Substitutions in a nanobody against a Leptospira TlpA family protein

The target is a TlpA family protein disulfide reductase from Leptospira.

Target sequence: MNQVRNFCFLLGILTVLSFSSTVSSEEIENVPLYTLSQERKTLYNELPNLGPGDFLILNFTSSFCIPCKEEVPRLLSLVDTWTRSGRSSGKLVLWIVFLEDTRESAQAAAKDLKIGNRAEVLYDTLNTSMRRLRFSGTPTSYVVNGDRQILFKGSGYSEENWNRMLSALGAKR

Starting nanobody, numbered sequentially along the chain: QLQLVESGGGLVQAGGSMRLSCAASRNIDDDAMGWHRQAPGKQRELVAKIIDPRIMYADSVKGRFTISRDNTKNTVYLQMNSLKVEDTAVYYCAADDHKPFDRYWGQGTQVTVSS

Here is the predicted structure of the unmutated complex.
């Protein structure tokens, strides 16, 4: 005689919590800057020139910044590689902003770094940028798109921040 | 952690001189050091900045102020000559540390220039 045991298993619904990566789509604030020709230039006047797949790297530096002397040449090399690689579908614009430098000290530092025309060289003697964007030191880099979205913000120069920046650009090491 | 302590402020007549000191709690050989000031109702502004041998001055103080450092004492100085009433402000020492990448401030010292 077979006993039929009715076991009602309560199916515990274990909802697997999907951790959505919290992507900040923070909009970058405008910053007024000056060219070495002493022309006023703002971030918001440049960003509309970026199309889909285009990026602006906004690098805040100083002629007084020791780690920036290593980072800036690497950024220049990235720009050179980007235009030649063929794996990138858009353009990469580089702005190098000298904070708390005069026009003359920014110009001398840009010459020493051999920036040339691979980046827009800008200065912000009063350091309005640090207050507006709420960062606290140099180097600090942003990657932004034409929609003013911050895709990357990194304080300091490190391999970790470098790799995070490359990931935001969709670039491989 | 970096602590900065300013000293040497006070009252001085216009045309006079004053020397500010900023003592750091650690070695500052690799830091960019600076002096900033904030007048009542105004934003803090850079006055002078140094990382040897590079020095920068705000246009308003060129020829009157001198920044210097003594790394054996972990101390930065601001020599202020030919003081004007518009130099009246709280003066802050700043250090740009690259580990972590941040700016550290002192508590400030009051400089008052009377006519």
């Amino acid at each position: 005689m077979n006993q039929v045991r009715n076991f009602c298993f309560l199916l515990g619904i274990l909802t697997v919590l999907s951790f959505s990566s919290t992507v900040s789509s923070e909009e970058i604030e405008n910053v007024p800057l000056y060219t070495l020709s002493q022309e006023r230039k703002t971030l918001y006047n440049e960003l509309p020139n970026l199309g889909p797949g285009d990026f602006l790297i906004l690098n805040f530096t100083s002629s007084f910044c020791i780690p920036c002397k290593e980072e800036v040449p690497r950024l220049l090399s990235l720009v050179d590689t980007w235009t030649r690689s063929g794996r990138s579908s858009g353009k990469l614009v580089l702005w190098i902003v000298f904070l708390e430098d005069t026009r003359e000290s920014a110009q001398a530092a840009a010459k020493d770094l051999k920036i040339g025309n691979r980046a827009e060289v800008l200065y912000d003697t009063l350091n309005t940028s640090m207050r507006r964007l709420r960062f606290s030191g140099t180097p600090t880099s942003y990657v932004v798109n034409g929609d003013r979205q911050i895709l990357f913000k990194g304080s300091g120069y490190s391999e970790e921040n470098w790799n995070r920046m490359l990931s935001a650009l969709g670039a491989k090491r | 952690q970096l602590q900065l302590v300013e000293s040497g402020g006070g009252l001085v007549q216009a045309g006079g001189s004053m020397r500010l000191s900023c003592a750091a709690s650690r070695n500052i050989d690799d830091d960019a050091m600076g002096w900033h000031r904030q007048a009542p109702g105004k934003q803090r502004e850079l006055v002078a900045k140094i990382i040897d041998p590079r020095i920068m001055y705000a246009d308003s103080v060129k020829g009157r102020f001198t920044i210097s450092r003594d790394n054996t004492k972990n101390t930065v100085y601001l020599q202020m000559n030919s003081l004007k009433v518009e130099d009246t402000a709280v003066y802050y020492c700043a250090a740009d540390d690259h580990k972590p990448f941040d700016r550290y401030w002192g508590q400030g010292t009051q400089v008052t220039v009377s006519s």

Every structure and binding outcome here is computed, and none has been measured.

What does p.Met56Leu, in the binder's CDR2, do to the interaction with the target?

Prediction: Nothing notable; the mutant does about as well as the starting design, which remains the reference (the best design so far). Leucine swaps a flexible thioether for a branched hydrocarbon of similar size. Neither design has a reliable position on the target, so their contacts cannot be compared.

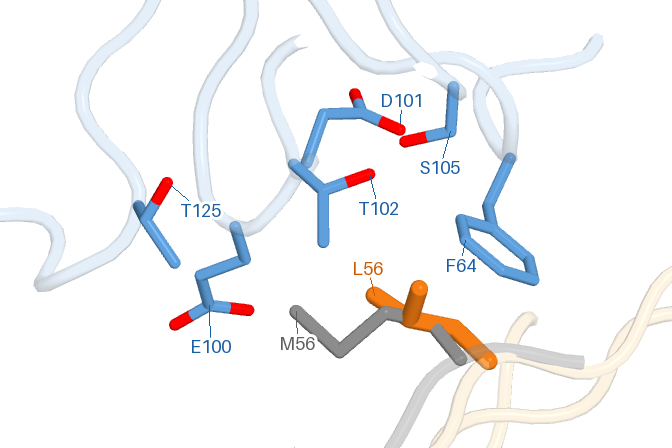
Binder p.Met56Leu, with the old side chain gray and the new one orange, and target residues including Phe64, Glu100 and Asp101 in blue. These views use one predicted model apiece and draw its polar contacts as dashes; only those that persist from model to model count as bonds in the text.

Is p.Lys49Tyr, in CDR2, any cause for concern about binding?

Prediction: Yes, binding is expected to worsen, and Lys49 stays. A flexible, positively charged side chain gives way to a neutral aromatic ring. Either the lost charge or the added bulk could matter, but both complexes are too uncertain to tell.

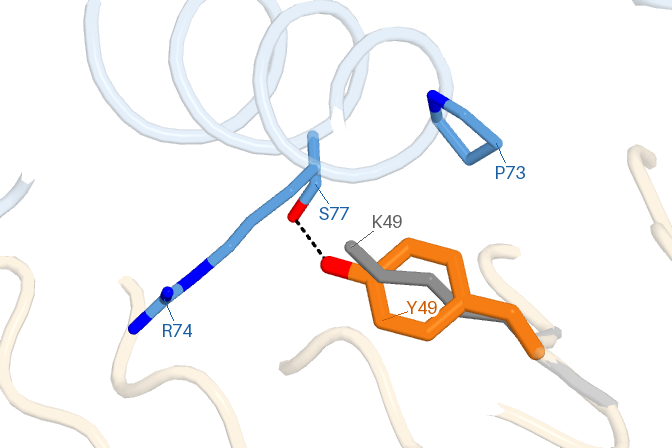
Binder p.Lys49Tyr with target Pro73, Arg74 and Ser77, the old binder superimposed on the new pose.

Would the CDR2 mutant p.Ile51Tyr be expected to bind better or worse than the reference?

Prediction: Worse, so Ile51 stays. Tyrosine is larger and more polar than isoleucine and may be harder to accommodate. That is an inference from chemistry alone, since neither binder is placed with confidence.

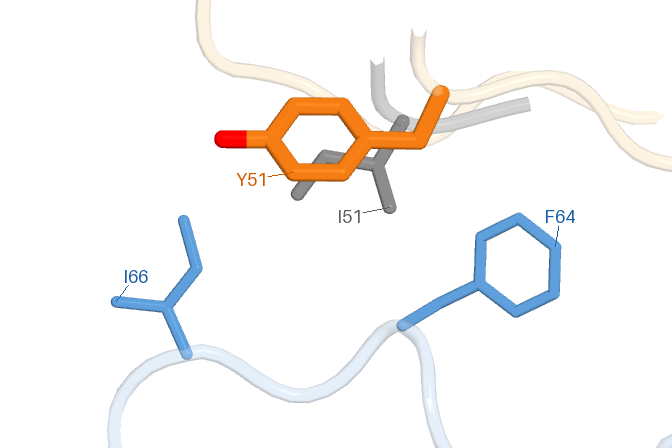
Binder p.Ile51Tyr with target Phe64 and Ile66.

What does p.Arg54Ala, in CDR2, do to the interaction?

Prediction: It loosens the modelled interaction and is not kept. Alanine removes arginine's reach, charge and side-chain hydrogen-bond donors. With no dependable pose before or after, the loss cannot be traced to a particular target residue.

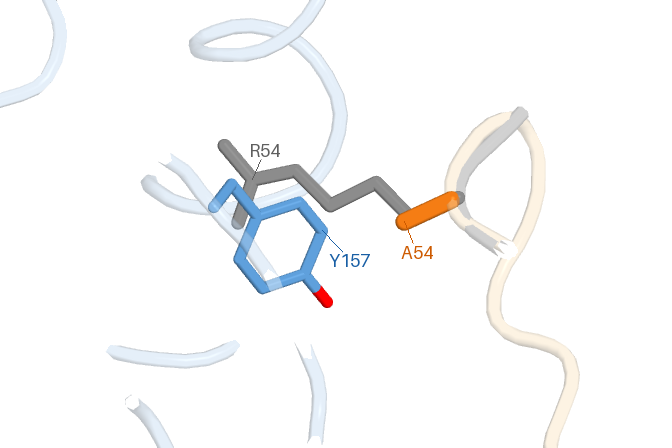
Binder p.Arg54Ala with target Tyr157, the old binder superimposed on the new pose.

Should we worry about what p.Lys49Val does to binding?

Prediction: Yes, computed binding worsens, and the reference is unchanged. The placement is again too uncertain to supply contacts. Both a small aliphatic residue and a large aromatic one fall short here, which suggests that lysine's charge or flexible reach is useful.

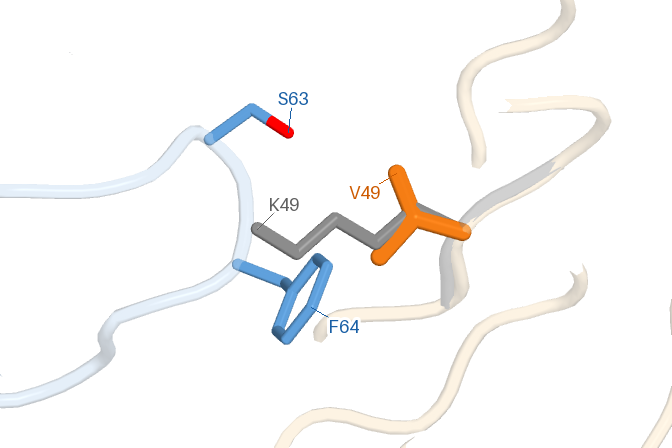
Binder p.Lys49Val with target Ser63 and Phe64, the old binder superimposed on the new pose.

Would the CDR1 mutant p.Ala32Val be expected to bind better or worse than the reference?

Prediction: Better, and it becomes the new reference. The alanine version has no reliable pose, whereas the mutant settles with binder Val32 against target Phe64. Valine's extra methyl groups offer more nonpolar surface to the aromatic ring, which plausibly helps fix the binder in place.

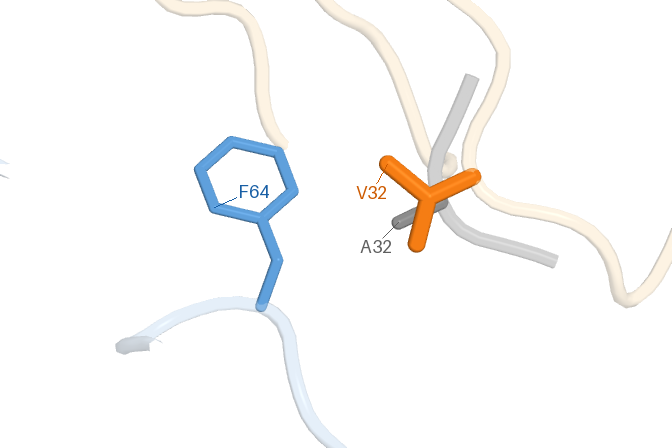
Binder p.Ala32Val with target Phe64.

With binder Val32 in place, what does p.Met56Thr do to the interaction?

Prediction: It greatly loosens the modelled interaction and is discarded. In the reference, binder Met56 lies against target Phe64 and Asp101; with threonine, the binder no longer has a well-defined position. Threonine is shorter, polar and branched next to the backbone, so it probably covers the ring poorly. Leucine, tolerated earlier, keeps more of methionine's nonpolar bulk.

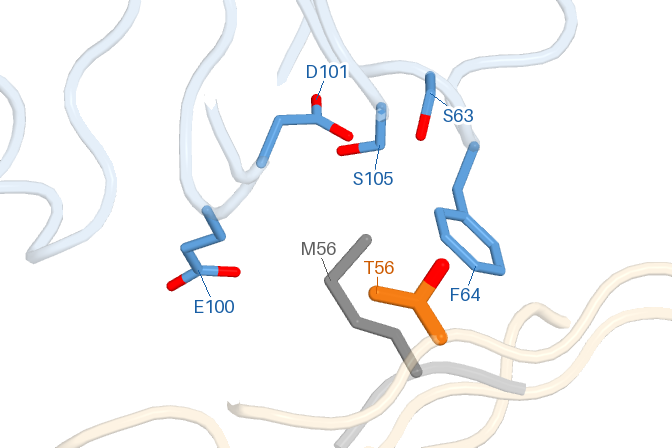
Binder p.Met56Thr with target residues including Ser63, Phe64 and Asp101.

Is p.Ile51Ala any cause for concern about binding?

Prediction: No, it seems to leave computed binding alone, and the reference keeps Ile51. Binder Ala51 touches target Phe64 as isoleucine does, and binder Lys49 gains a contact with target Glu100. The retained and added contacts may together make up for the smaller side chain.

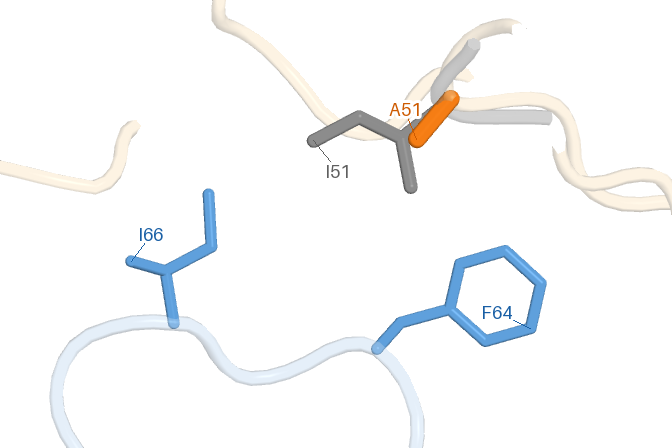
Binder p.Ile51Ala with target Phe64 and Ile66.

Would a mutant combining p.Met56Leu with the CDR3 substitutions p.His98Gln and p.Pro100Gly be expected to bind better or worse than the reference?

Prediction: Better, and all three substitutions join Val32 in the reference. Binder Leu56 keeps methionine's contact with target Phe64 but gives up target Asp101. Binder His98 has no consistent partner, whereas Gln98 hydrogen-bonds to the backbone of target Ile66 and rests against target Pro67. A flexible amide is well suited to reaching an exposed backbone group. Binder Lys49 also gains a hydrogen bond to target Ser62.

Binder position 100 makes no lasting target contact as either proline or glycine, so any effect there may come from freeing the loop. The leucine substitution alone is neutral in the starting design, but none of the three is isolated in this background, and the credit belongs to the set.

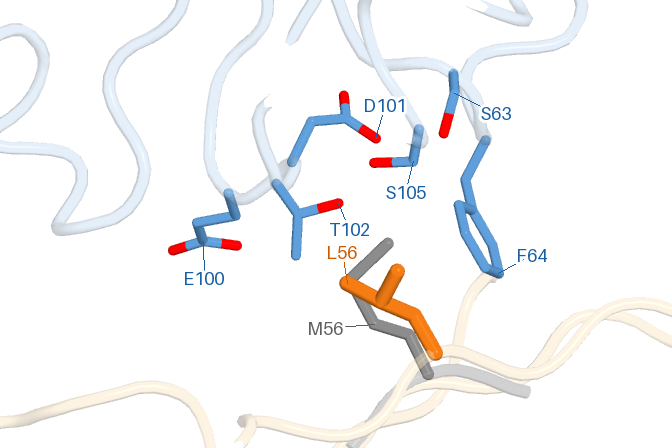
Binder p.Met56Leu with target residues including Phe64, Glu100 and Asp101.

What does p.Ile51Leu do to the interaction?

Prediction: It tightens the modelled interaction, and Leu51 is carried into the reference. In this background, both isoleucine and leucine lie against target Phe64 and Ile66, so the contacts do not explain the gain. Moving the branch point away from the backbone may simply give a more comfortable fit on this nonpolar patch.

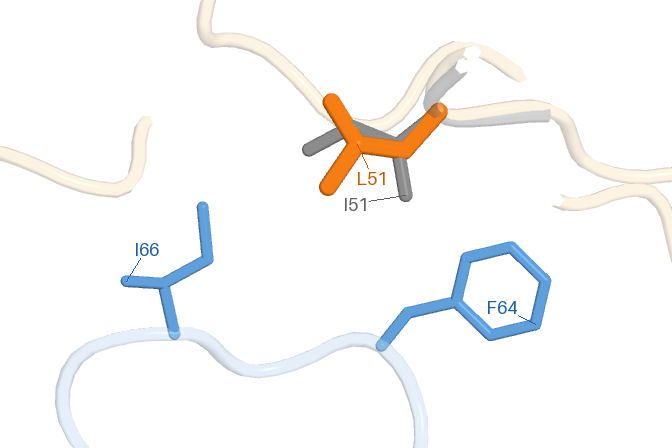
Binder p.Ile51Leu with target Phe64 and Ile66.

Should we worry about binding when p.Arg54Lys is combined with p.Asp102Glu and p.Arg103Tyr in CDR3?

Prediction: Yes, binding is expected to worsen, and none of these is kept. Binder Lys54 retains arginine's hydrogen bond to the backbone of target Ser63 and its contact with target Phe64. It loses the side-chain hydrogen bond and packing with that serine, though it also avoids arginine's closeness to the like-charged target Lys69. Binder Asp102 hydrogen-bonds to target Ser136, while the longer Glu102 only grazes target Ser136 and Gly137.

Binder Tyr103 replaces arginine's salt bridge to target Glu100 with a hydrogen bond, lies against target Glu100 and Met130, and preserves the backbone pairing with target Ser136. Elsewhere, binder Gln43 loses its packing against target Arg131, and binder Lys49 loses its bond to target Ser62 while gaining contact with target Glu100. Poorer polar pairing is a plausible cause, but this mutant cannot apportion the blame.

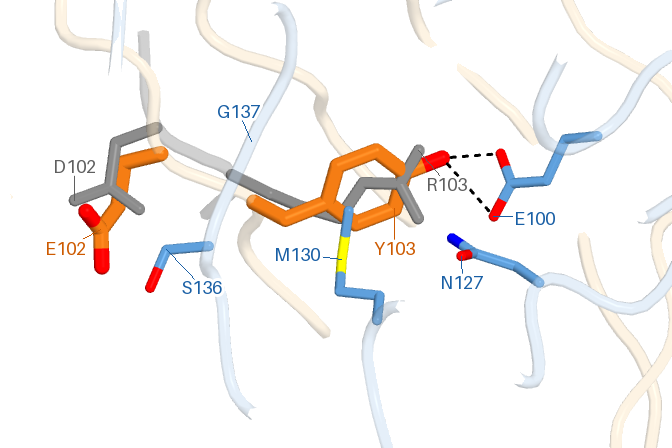
Binder p.Arg103Tyr and p.Asp102Glu with target residues including Glu100, Met130, Ser136 and Gly137.

Would a mutant carrying p.Ile55Val in CDR2, with p.Gln98Tyr and p.Asp102His, be expected to bind better or worse than the reference?

Prediction: Far worse, so the reference stands. Binder position 55 only brushes target Phe64 with either side chain. Binder Tyr98 still touches target Ile66 but lacks glutamine's hydrogen bond to that residue's backbone and its contact with target Pro67. Binder His102 scarcely reaches target Ser136, to which aspartate is hydrogen-bonded.

The changes also spread: binder Phe101 leaves target Pro67 and picks up target Ser155, and binder Lys49 loses its bond to target Ser62. The new rings may be unable to reproduce the geometry of the smaller polar groups, although no substitution here is tested alone.

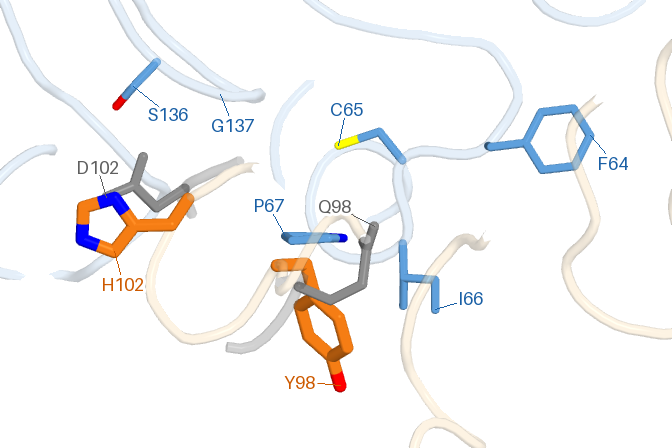
Binder p.Gln98Tyr and p.Asp102His with target residues including Ile66, Pro67 and Ser136.

What do p.Phe101Leu, p.Asp102Ala and p.Arg103Tyr, all in CDR3, together do to the interaction?

Prediction: They greatly loosen the modelled interaction and are discarded. Binder Phe101 spans target Pro67, Pro139, Gly156 and Tyr157, a surface whose rings suit an aromatic partner. Leu101 instead touches target Ser155 and Gly156 and makes a backbone hydrogen bond to target Ser136. Binder Ala102 cannot supply aspartate's hydrogen bond to that serine. Binder Tyr103 again trades the salt bridge for a hydrogen bond to target Glu100, with packing there and on target Met130.

Binder Gln43 and Lys49 lose their bonds to target Arg131 and Ser62, respectively. Binder Asp59 comes near the like-charged target Glu104, and binder Gln98 gains contact with target Cys65. Lost aromatic packing and poorer electrostatics could both contribute.

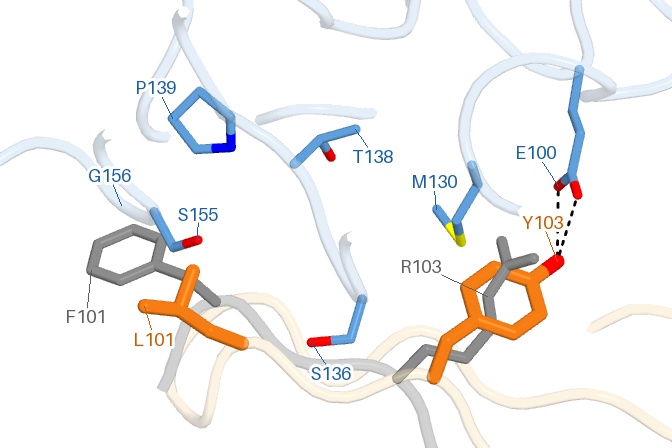
Binder p.Phe101Leu and p.Arg103Tyr with target residues including Glu100, Ser136, Pro139 and Gly156.

Is p.Arg103Tyr on its own any cause for concern about binding?

Prediction: Yes, computed binding becomes far worse, and Arg103 stays. Binder Tyr103 keeps the backbone pairing with target Ser136 and both touches and hydrogen-bonds to target Glu100, but a neutral phenol cannot form arginine's salt bridge. Binder Gln43 also lets go of target Arg131, and binder Lys49 of target Ser62, suggesting that the charge pair helps align the wider interface. This substitution is enough for a large loss, yet the earlier mutant combining it with binder Lys54 and Glu102 suffers less, so its cost appears to depend on context.

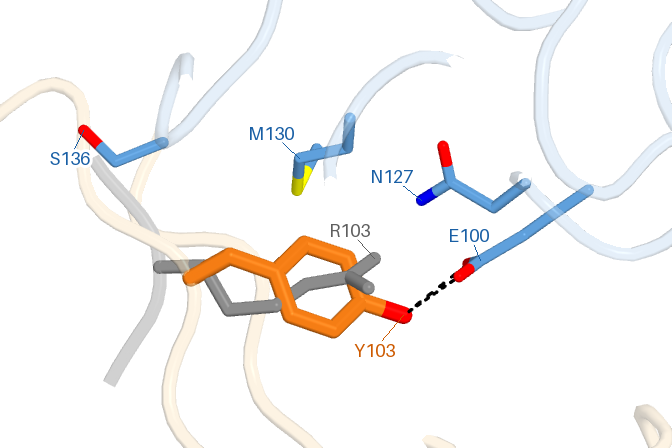
Binder p.Arg103Tyr with target Glu100, Asn127, Met130 and Ser136.

Would the p.Arg54Val mutant be expected to bind better or worse than the reference?

Prediction: Far worse, and Arg54 stays. Binder Arg54 hydrogen-bonds to the backbone and side chain of target Ser63 and lies along target Ser63 and Phe64. With valine, the binder can no longer be placed reliably. Like alanine earlier, valine lacks both reach and side-chain donors, which suggests that arginine's contacts outweigh any repulsion from target Lys69.

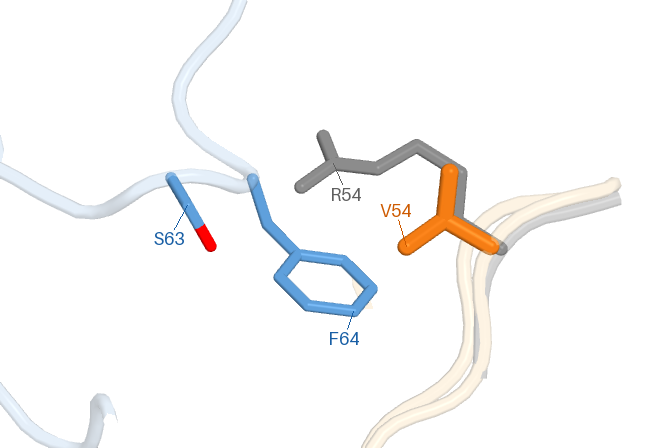
Binder p.Arg54Val with target Ser63 and Phe64, the mutant superimposed on the earlier design's pose.

The best design overall carries p.Ala32Val, p.Ile51Leu, p.Met56Leu, p.His98Gln and p.Pro100Gly. It is predicted to bind far better than the start, and its interface is modelled with moderate confidence.

Final sequence: QLQLVESGGGLVQAGGSMRLSCAASRNIDDDVMGWHRQAPGKQRELVAKILDPRILYADSVKGRFTISRDNTKNTVYLQMNSLKVEDTAVYYCAADDQKGFDRYWGQGTQVTVSS

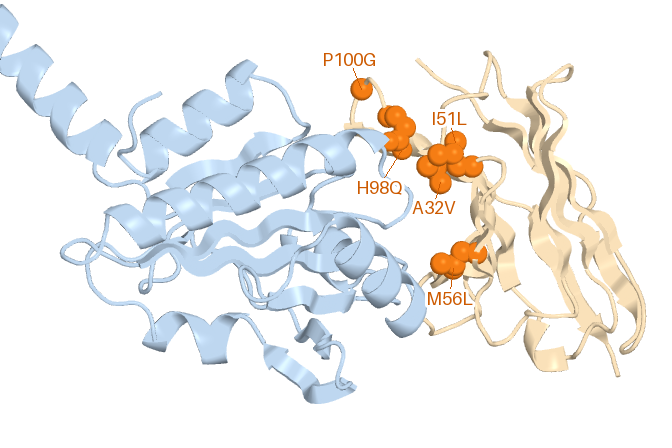
The whole final complex, with the target pale blue, the binder pale orange and the side chains that differ from the start as orange spheres.

Against this target, the predictions favor a binder that surrounds target Phe64 with medium-sized aliphatic side chains: valine at binder position 32 and leucine at 51 and 56, with Leu51 also reaching target Ile66. Long, basic side chains suit the edge of this patch. Binder Arg54 hydrogen-bonds to target Ser63, and binder Lys49 to target Ser62 and the backbone of target Glu100, while both also touch target Phe64.

In CDR3, the predictions most clearly favor binder Arg103, paired with target Glu100. They also support an amide at binder position 98 for the backbone of target Ile66, an aromatic ring at 101 for the surface around target Pro67 and Pro139, and aspartate at 102 for target Ser136, though these preferences rest on combined substitutions. Binder framework residue Gln43 adds a hydrogen bond to target Arg131 but is never varied. The binder choices to avoid, on these predictions, are tyrosine or valine at 49, tyrosine at 51 or 103, a short nonpolar residue at 54, and threonine at 56.